Researcher: The target is a cyanovirin-N domain-containing protein from the mushroom family Strophariaceae.

Target sequence: MDLITCDDINEAPGSLLQPRQAASVCGATCTTHCFTPSGGGPDPNECHVIADALRFDSQNIAPVFQIGNGTSNIVSLTFSSCTSFFLNQASTPLNYCRTDFANVIDFVAPNCQATQNAHGGLCLADDGRWFIQVQHS

Starting binder: ELEIELLDERELPGGRRLYEARVRNPSGRWWDNFVQRLPPDDDPDTLTFRVFDPDTQRVYTVRVRLP

The predicted pose of the binder on its target:
């Protein structure tokens, strides 16, 4: 009869050096909701600069970034008229992919632009754990 | 202390609601359209959500009494 199980290994202090093993939401789907505009919104071309920066950082820093669940539950980027942020609403840290973040920005910004008189929007994770918002800076 | 104007609300699948707002800090600059998913809580008349202020780079917790 074994006295060492996967549960014993999972409780090892080594796993506590990486406590709160963050759940991955890379590739997860979200649903876009455009805001009702009351003024000008971000230029989608300037939002695309942010998306390209994320793609560059994916190749040159790391493909994955972590978002905490406490006071550090947001990651934001700003260029010219455009601000985008990822907000973690879950009770645990999340891991997300920089290329997924870039793809969401590149979808939300032009689809919620001034042709709809919309001024930004968000993509809400289908399970509600997180969202990405695009807005005027 | 933020100033908030609720602009719209939408029903999502599963009975969840999405609120759209515009927000400003005491410096007087409005940011278009902050929206947060409202989770169910103990007080159905109060919306609690977090707002990122791009001018101050701070996150605020906001509570709004629903009508």
């Amino acid at each position: 009869m074994d006295l060492i199980t996967c549960d014993d290994i999972n409780e090892a202090p080594g796993s506590l050096l990486q406590p709160r093993q963050a759940a991955s939401v890379c590739g997860a789907t979200c649903t876009t909701h455009c805001f009702t505009p009351s003024g000008g919104g971000p230029d989608p071309n300037e939002c695309h600069v942010i998306a390209d920066a994320l793609r560059f950082d994916s190749q040159n820093i790391a493909p994955v970034f972590q978002i905490g669940n406490g006071t550090s539950n947001i990651v934001s980027l700003t260029f010219s008229s455009c601000t985008s942020f990822f907000l973690n609403q879950a009770s645990t840290p999340l891991n997300y992919c920089r290329t997924d973040f870039a793809n969401v920005i590149d979808f939300v910004a032009p689809n919620c632009q001034a042709t709809q008189n919309a001024h930004g929007g968000l993509c809400l994770a289908d399970d509600g754990r997180w969202f990405i918002q695009v807005q005027h800076s | 202390e933020l100033e908030i104007e609720l602009l719209d609300e939408r029903e999502l699948p599963g009975g969840r609601r999405l609120y759209e707002a515009r927000v400003r800090n005491p410096s007087g600059r409005w940011w278009d359209n902050f929206v947060q998913r409202l989770p169910p809580d103990d007080d159905p008349d109060t919306l609690t959500f977090r707002v990122f202020d791009p001018d101050t780079q701070r996150v605020y917790t906001v509570r709004v009494r629903l009508p």

What is the site like?

Modeller: It is a set of strands carrying hydrophobic and polar side chains, edged by loops. Every structure and binding verdict here is computed, not measured.

Researcher: The starting binder has no reliable pose, so no contacts can be assigned. Would V35→E + F52→W, in its third and fourth strands, be a step backward?

Modeller: Yes, predicted binding worsens. The pose stays uncertain, so contacts cannot say why.

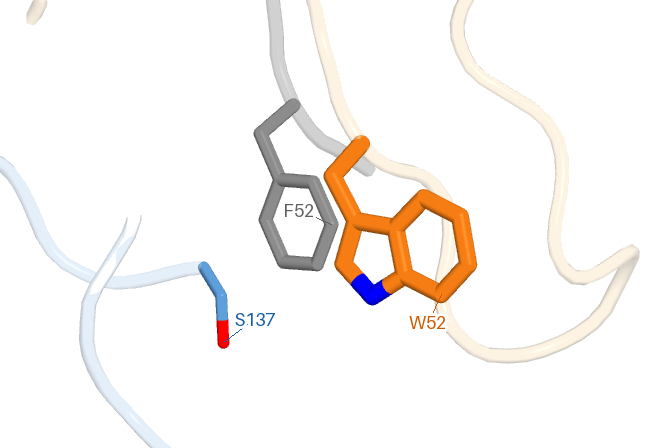
Binder F52→W near target S137, with the old binder laid onto the new pose (old side chain gray, new orange, target blue). These views use one predicted model apiece and draw its polar contacts as dashes; the text goes by what most predictions agree on, which may be fewer bonds.

Researcher: How should R37→P, in a binder loop, compare with the running best?

Modeller: Likely comparable. Proline restricts the backbone but finds no consistent target contact.

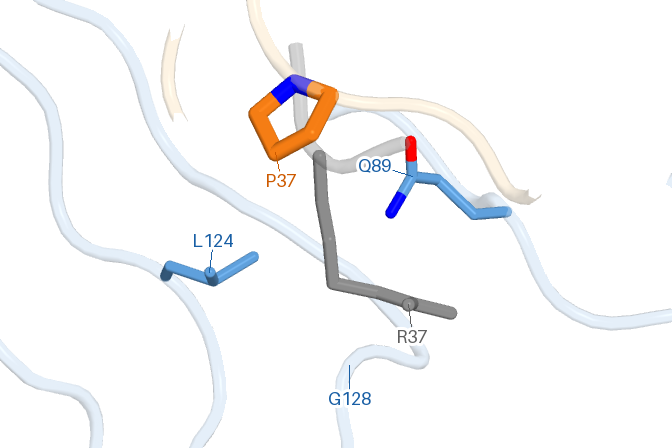
Binder R37→P with target Q89, L124 and G128.

Researcher: Might L18→A + D32→A, in the second and third strands, bind more poorly?

Modeller: Yes, poorer binding is expected. Both side chains shrink to a methyl, but without a trustworthy pose the cause is unclear.

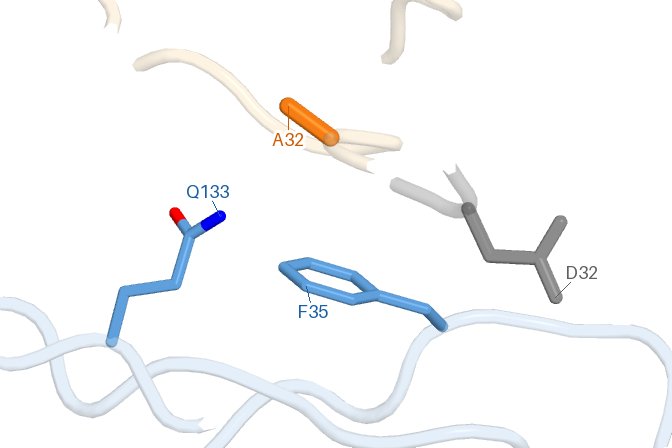
Binder D32→A with target F35 and Q133, the old binder laid onto the new pose.

Researcher: What's the likely effect of R37→F, back in the loop?

Modeller: Likely no real change. The ring only grazes target Q89 and F131.

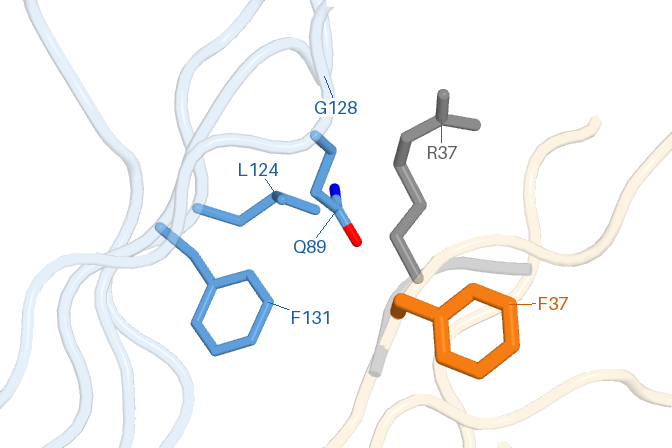
Binder R37→F with target Q89, L124, G128 and F131.

Researcher: Would R10→Y + Q57→E, in the first and fifth strands, disrupt binding?

Modeller: Yes, predicted binding suffers. The binder becomes more negative, but no dependable pose links that to the loss.

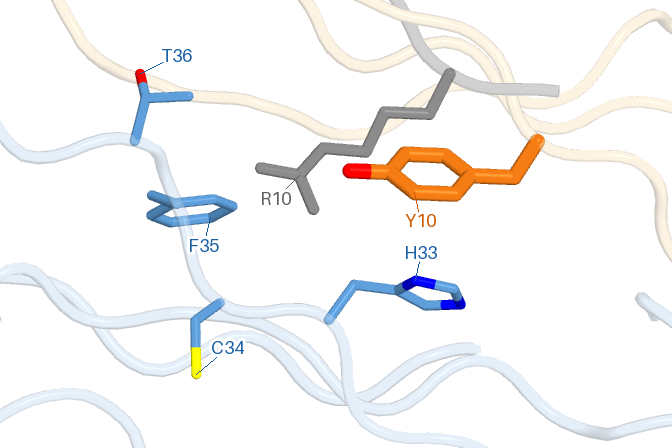
Binder R10→Y with target H33, C34, F35 and T36.

Researcher: Would the loop swap R37→Q be a step backward?

Modeller: No, more like standing still in the predictions, with the pose unresolved. The starting design remains the running best.

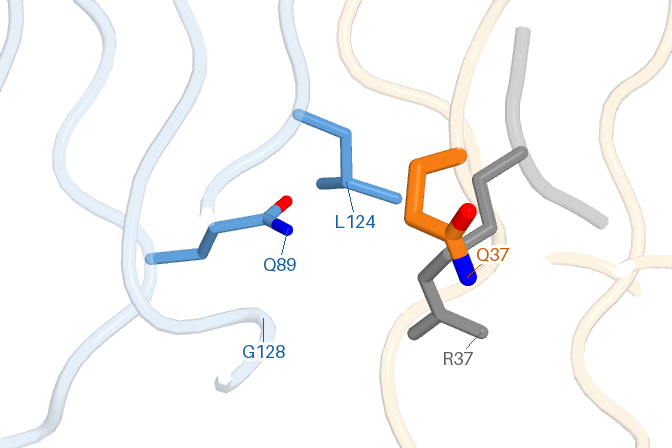
Binder R37→Q with target Q89, L124 and G128.

Researcher: What is expected of N33→Y + R50→Q, in the still unplaced third and fourth strands?

Modeller: Likely improved binding, and this becomes the running best. Binder Y33 rests against target F85, and binder Q50 hydrogen-bonds to target N73. Ring packing and amide pairing could both help, and their shares cannot be separated.

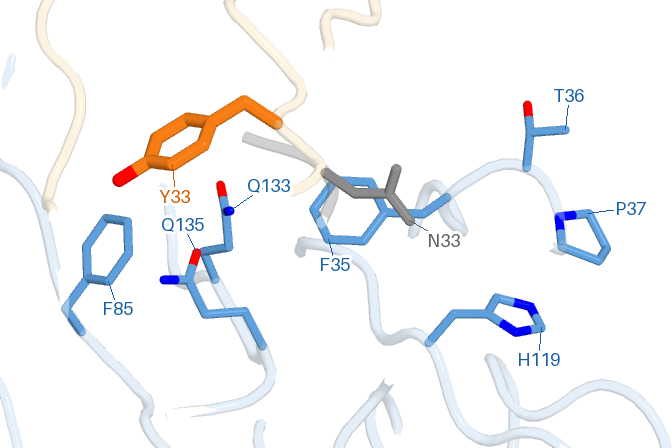
Binder N33→Y amid target residues including F35, F85, Q133 and Q135.

Researcher: In the second strand, binder R16 hydrogen-bonds to the backbone of target D126, and binder L18 lies against target H33. Might R16→F + L18→Q bind more poorly?

Modeller: Yes, much poorer binding is expected, and the pose becomes unreliable. Phenylalanine cannot donate that hydrogen bond, and glutamine makes a greasy contact polar. Either could be responsible.

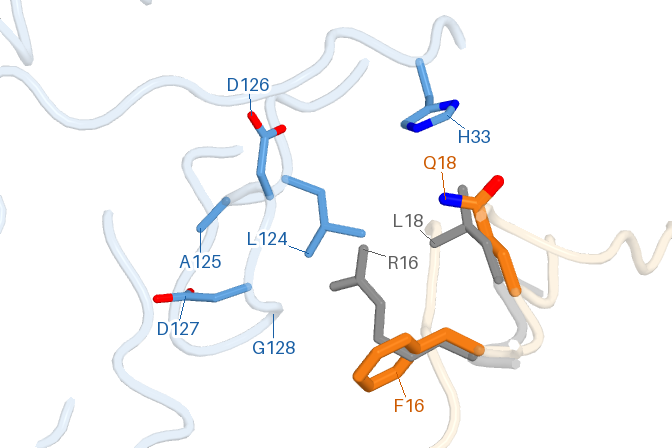
Binder R16→F + L18→Q, laid onto the earlier pose, with target H33 and L124 through G128.

Researcher: What's the likely effect of R16→E + Y33→F, where the old residues meet target D126 and F85 respectively?

Modeller: Likely a loss, with no clear pose. Glutamate near target D126 and D127 may be repelled, though the missing tyrosine hydroxyl could also matter.

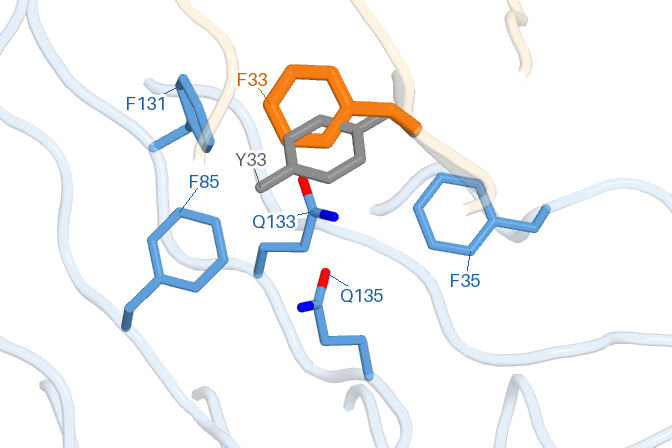
Binder Y33→F with target F35, F85, F131, Q133 and Q135.

Researcher: Would Y33→T, replacing the ring that sits on target F85, disrupt binding?

Modeller: No, predicted binding improves greatly, making this the running best. Binder T33 hydrogen-bonds to target Q133. The backbone of binder F34 now bonds to Q133 too, while binder D32 gives up its contacts with Q133 and target F35. Binder L12 and L18 gain packing on target L124 and L122 respectively. Threonine is small and favors strands, which may let this strand seat better.

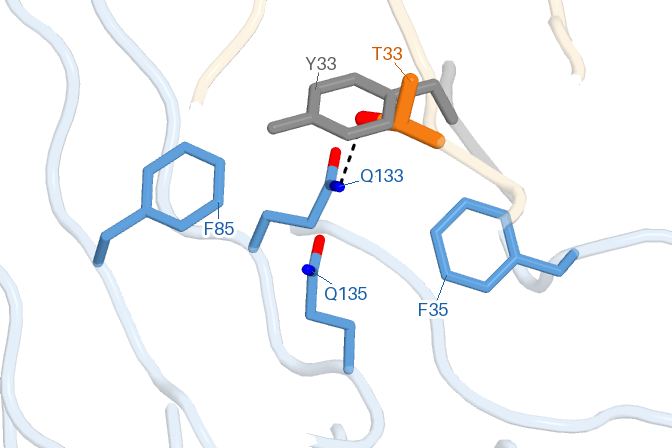
Binder Y33→T with target F35, F85, Q133 and Q135.

Researcher: Binder L18 now touches target H33 and L122, and binder F52 covers target I74, S76 and F85. Would L18→V + F52→L be a step backward?

Modeller: Yes, a large one in the predictions. V18 has no lasting contact. L52 keeps only F85 of its packing partners, adding a backbone bond to target Q135. The pose moves: binder D32 returns to target F35 and binder L12 meets target H33, but binder F34 loses target C34 and Q133, and binder V59 loses target L87. The smaller side chains probably cannot fill the same space.

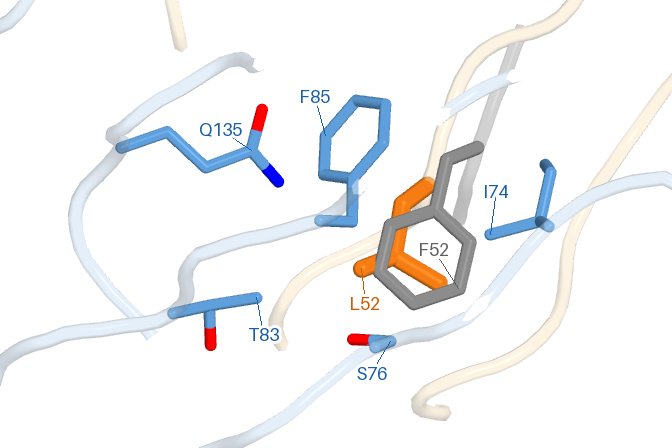
Binder F52→L with target I74, S76, T83, F85 and Q135.

Researcher: Binder T33 bonds to target Q133, and F52 has that same three-residue patch. How should T33→N + F52→H compare?

Modeller: Likely badly impaired, with no credible pose. Asparagine favors strands less than threonine, and histidine is polar for a largely hydrophobic patch. Both are plausible causes.

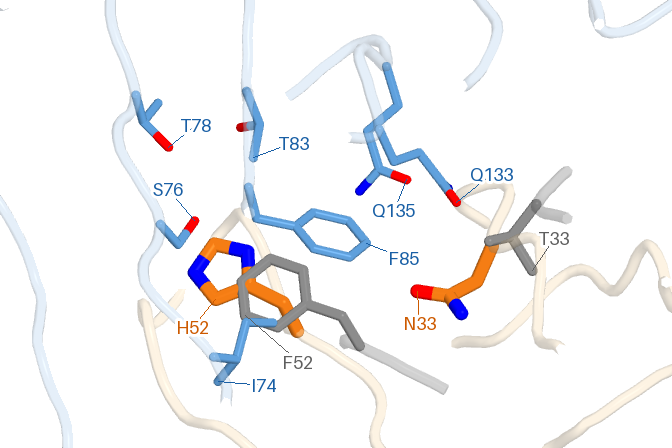
Binder T33→N + F52→H with target residues including I74, S76, F85 and Q133.

Researcher: Binder F34 nestles among target H33, C34, F35 and L122, with its backbone bonded to Q133. Binder loop residue L38 leans on target Q89. Might F34→L + L38→T bind more poorly?

Modeller: Yes, it is expected to be far poorer. L34 loses C34 and the Q133 bond, and T38 only brushes Q89. Binder L12, L18 and E20 also lose packing on target L124, L122 and F35 respectively. The ring may anchor its neighbors, but this variant does not isolate it.

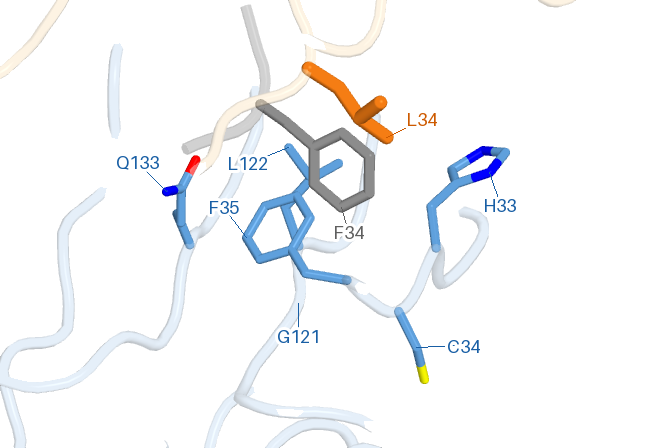
Binder F34→L with target H33, C34, F35, G121, L122 and Q133.

Researcher: Neither E9, in the binder's first strand, nor T56, in a loop, holds a target contact. What's the likely effect of E9→V + T56→S?

Modeller: Likely a gain, and both carry into the running best. Neither new residue engages the target, yet binder Q36 gains packing on target Q89 and F131, while binder L12 leaves target L124. The effect seems indirect, perhaps through valine's preference for strands; the contacts do not settle it.

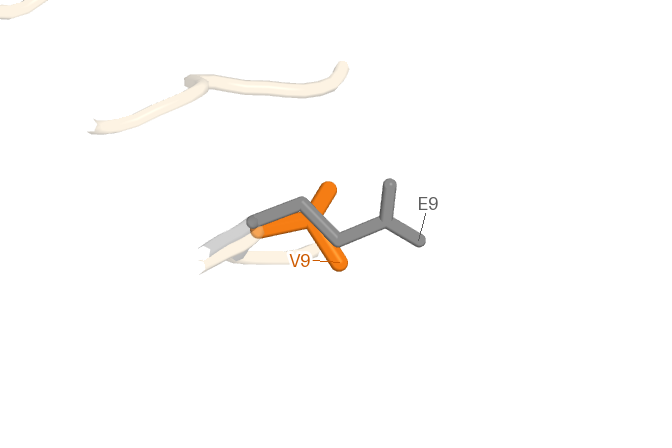
Binder E9→V, with no target residue close enough to draw.

Researcher: Besides that packing, binder Q36 hydrogen-bonds to target Q89 and the backbone of G128. Binder R37 skims Q89. Would Q36→V + R37→P disrupt binding?

Modeller: No, predicted binding looks undisturbed, and the running best stays. V36 packs against target L124 and F131 and bonds to Q89 through its backbone, while P37 just skims Q89. Hydrophobic contact may offset the lost side-chain bonds.

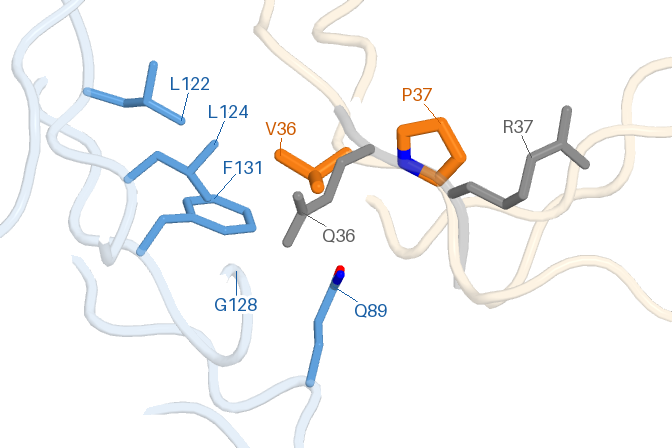
Binder Q36→V + R37→P with target Q89, L122, L124, G128 and F131.

Researcher: Binder R10 hydrogen-bonds to the backbone of target C34. Would R10→Y on its own be a step backward?

Modeller: No, the prediction stands about still, and the swap is not kept. Y10 makes only glancing contact with target T36, suggesting the arginine's bond is dispensable.

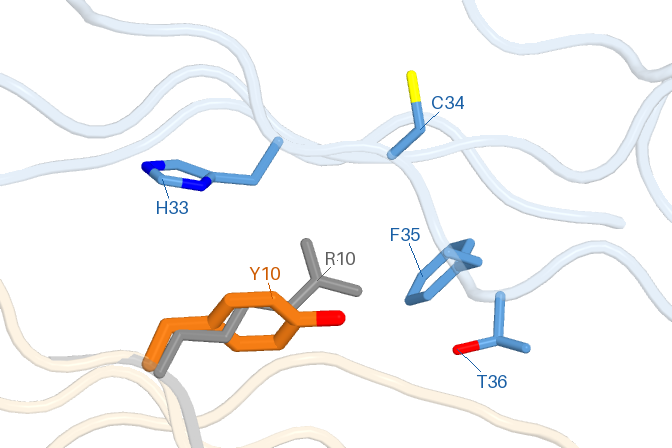
Binder R10→Y with target H33, C34, F35 and T36.

Researcher: Which design is best overall?

Modeller: The one carrying E9→V + N33→T + R50→Q + T56→S. Its modelled interface is confident, and its predicted binding is far better than the start's.

Final binder: ELEIELLDVRELPGGRRLYEARVRNPSGRWWDTFVQRLPPDDDPDTLTFQVFDPDSQRVYTVRVRLP

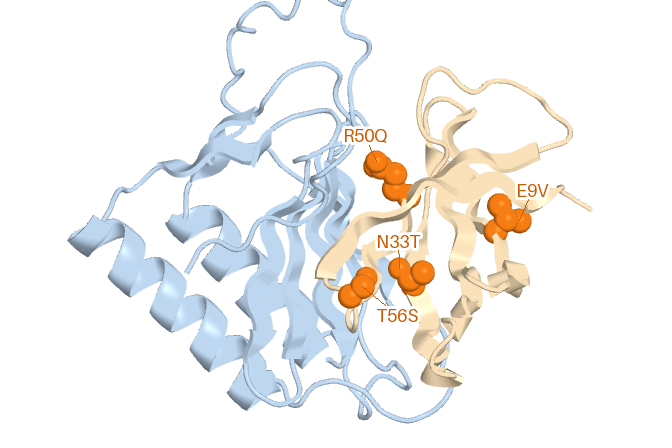
The final complex, with the target pale blue, the binder pale orange and side chains that differ from the start as orange spheres.

Researcher: What does this target want from a binder?

Modeller: The predictions favor two hydrophobic patches with a hydrogen-bonding residue between them. Binder F34 and L18 cover the patch around target H33 and L122, while binder F52 and V59 cover target I74, F85 and L87. Between them, threonine at binder position 33 bonds to target Q133, and its advantage over tyrosine is the clearest single result.

Around that core, they favor a donor such as binder R16 for the target D126 backbone, an amide such as binder Q50 for target N73, and binder L38 against target Q89. Binder E20 adds bonds to target T36. Binder positions 10, 36 and 37 appear tolerant.

They argue against shrinking binder L18, F34 or F52, making 18 or 52 polar, or placing an acid at 16, although that evidence comes entirely from paired swaps.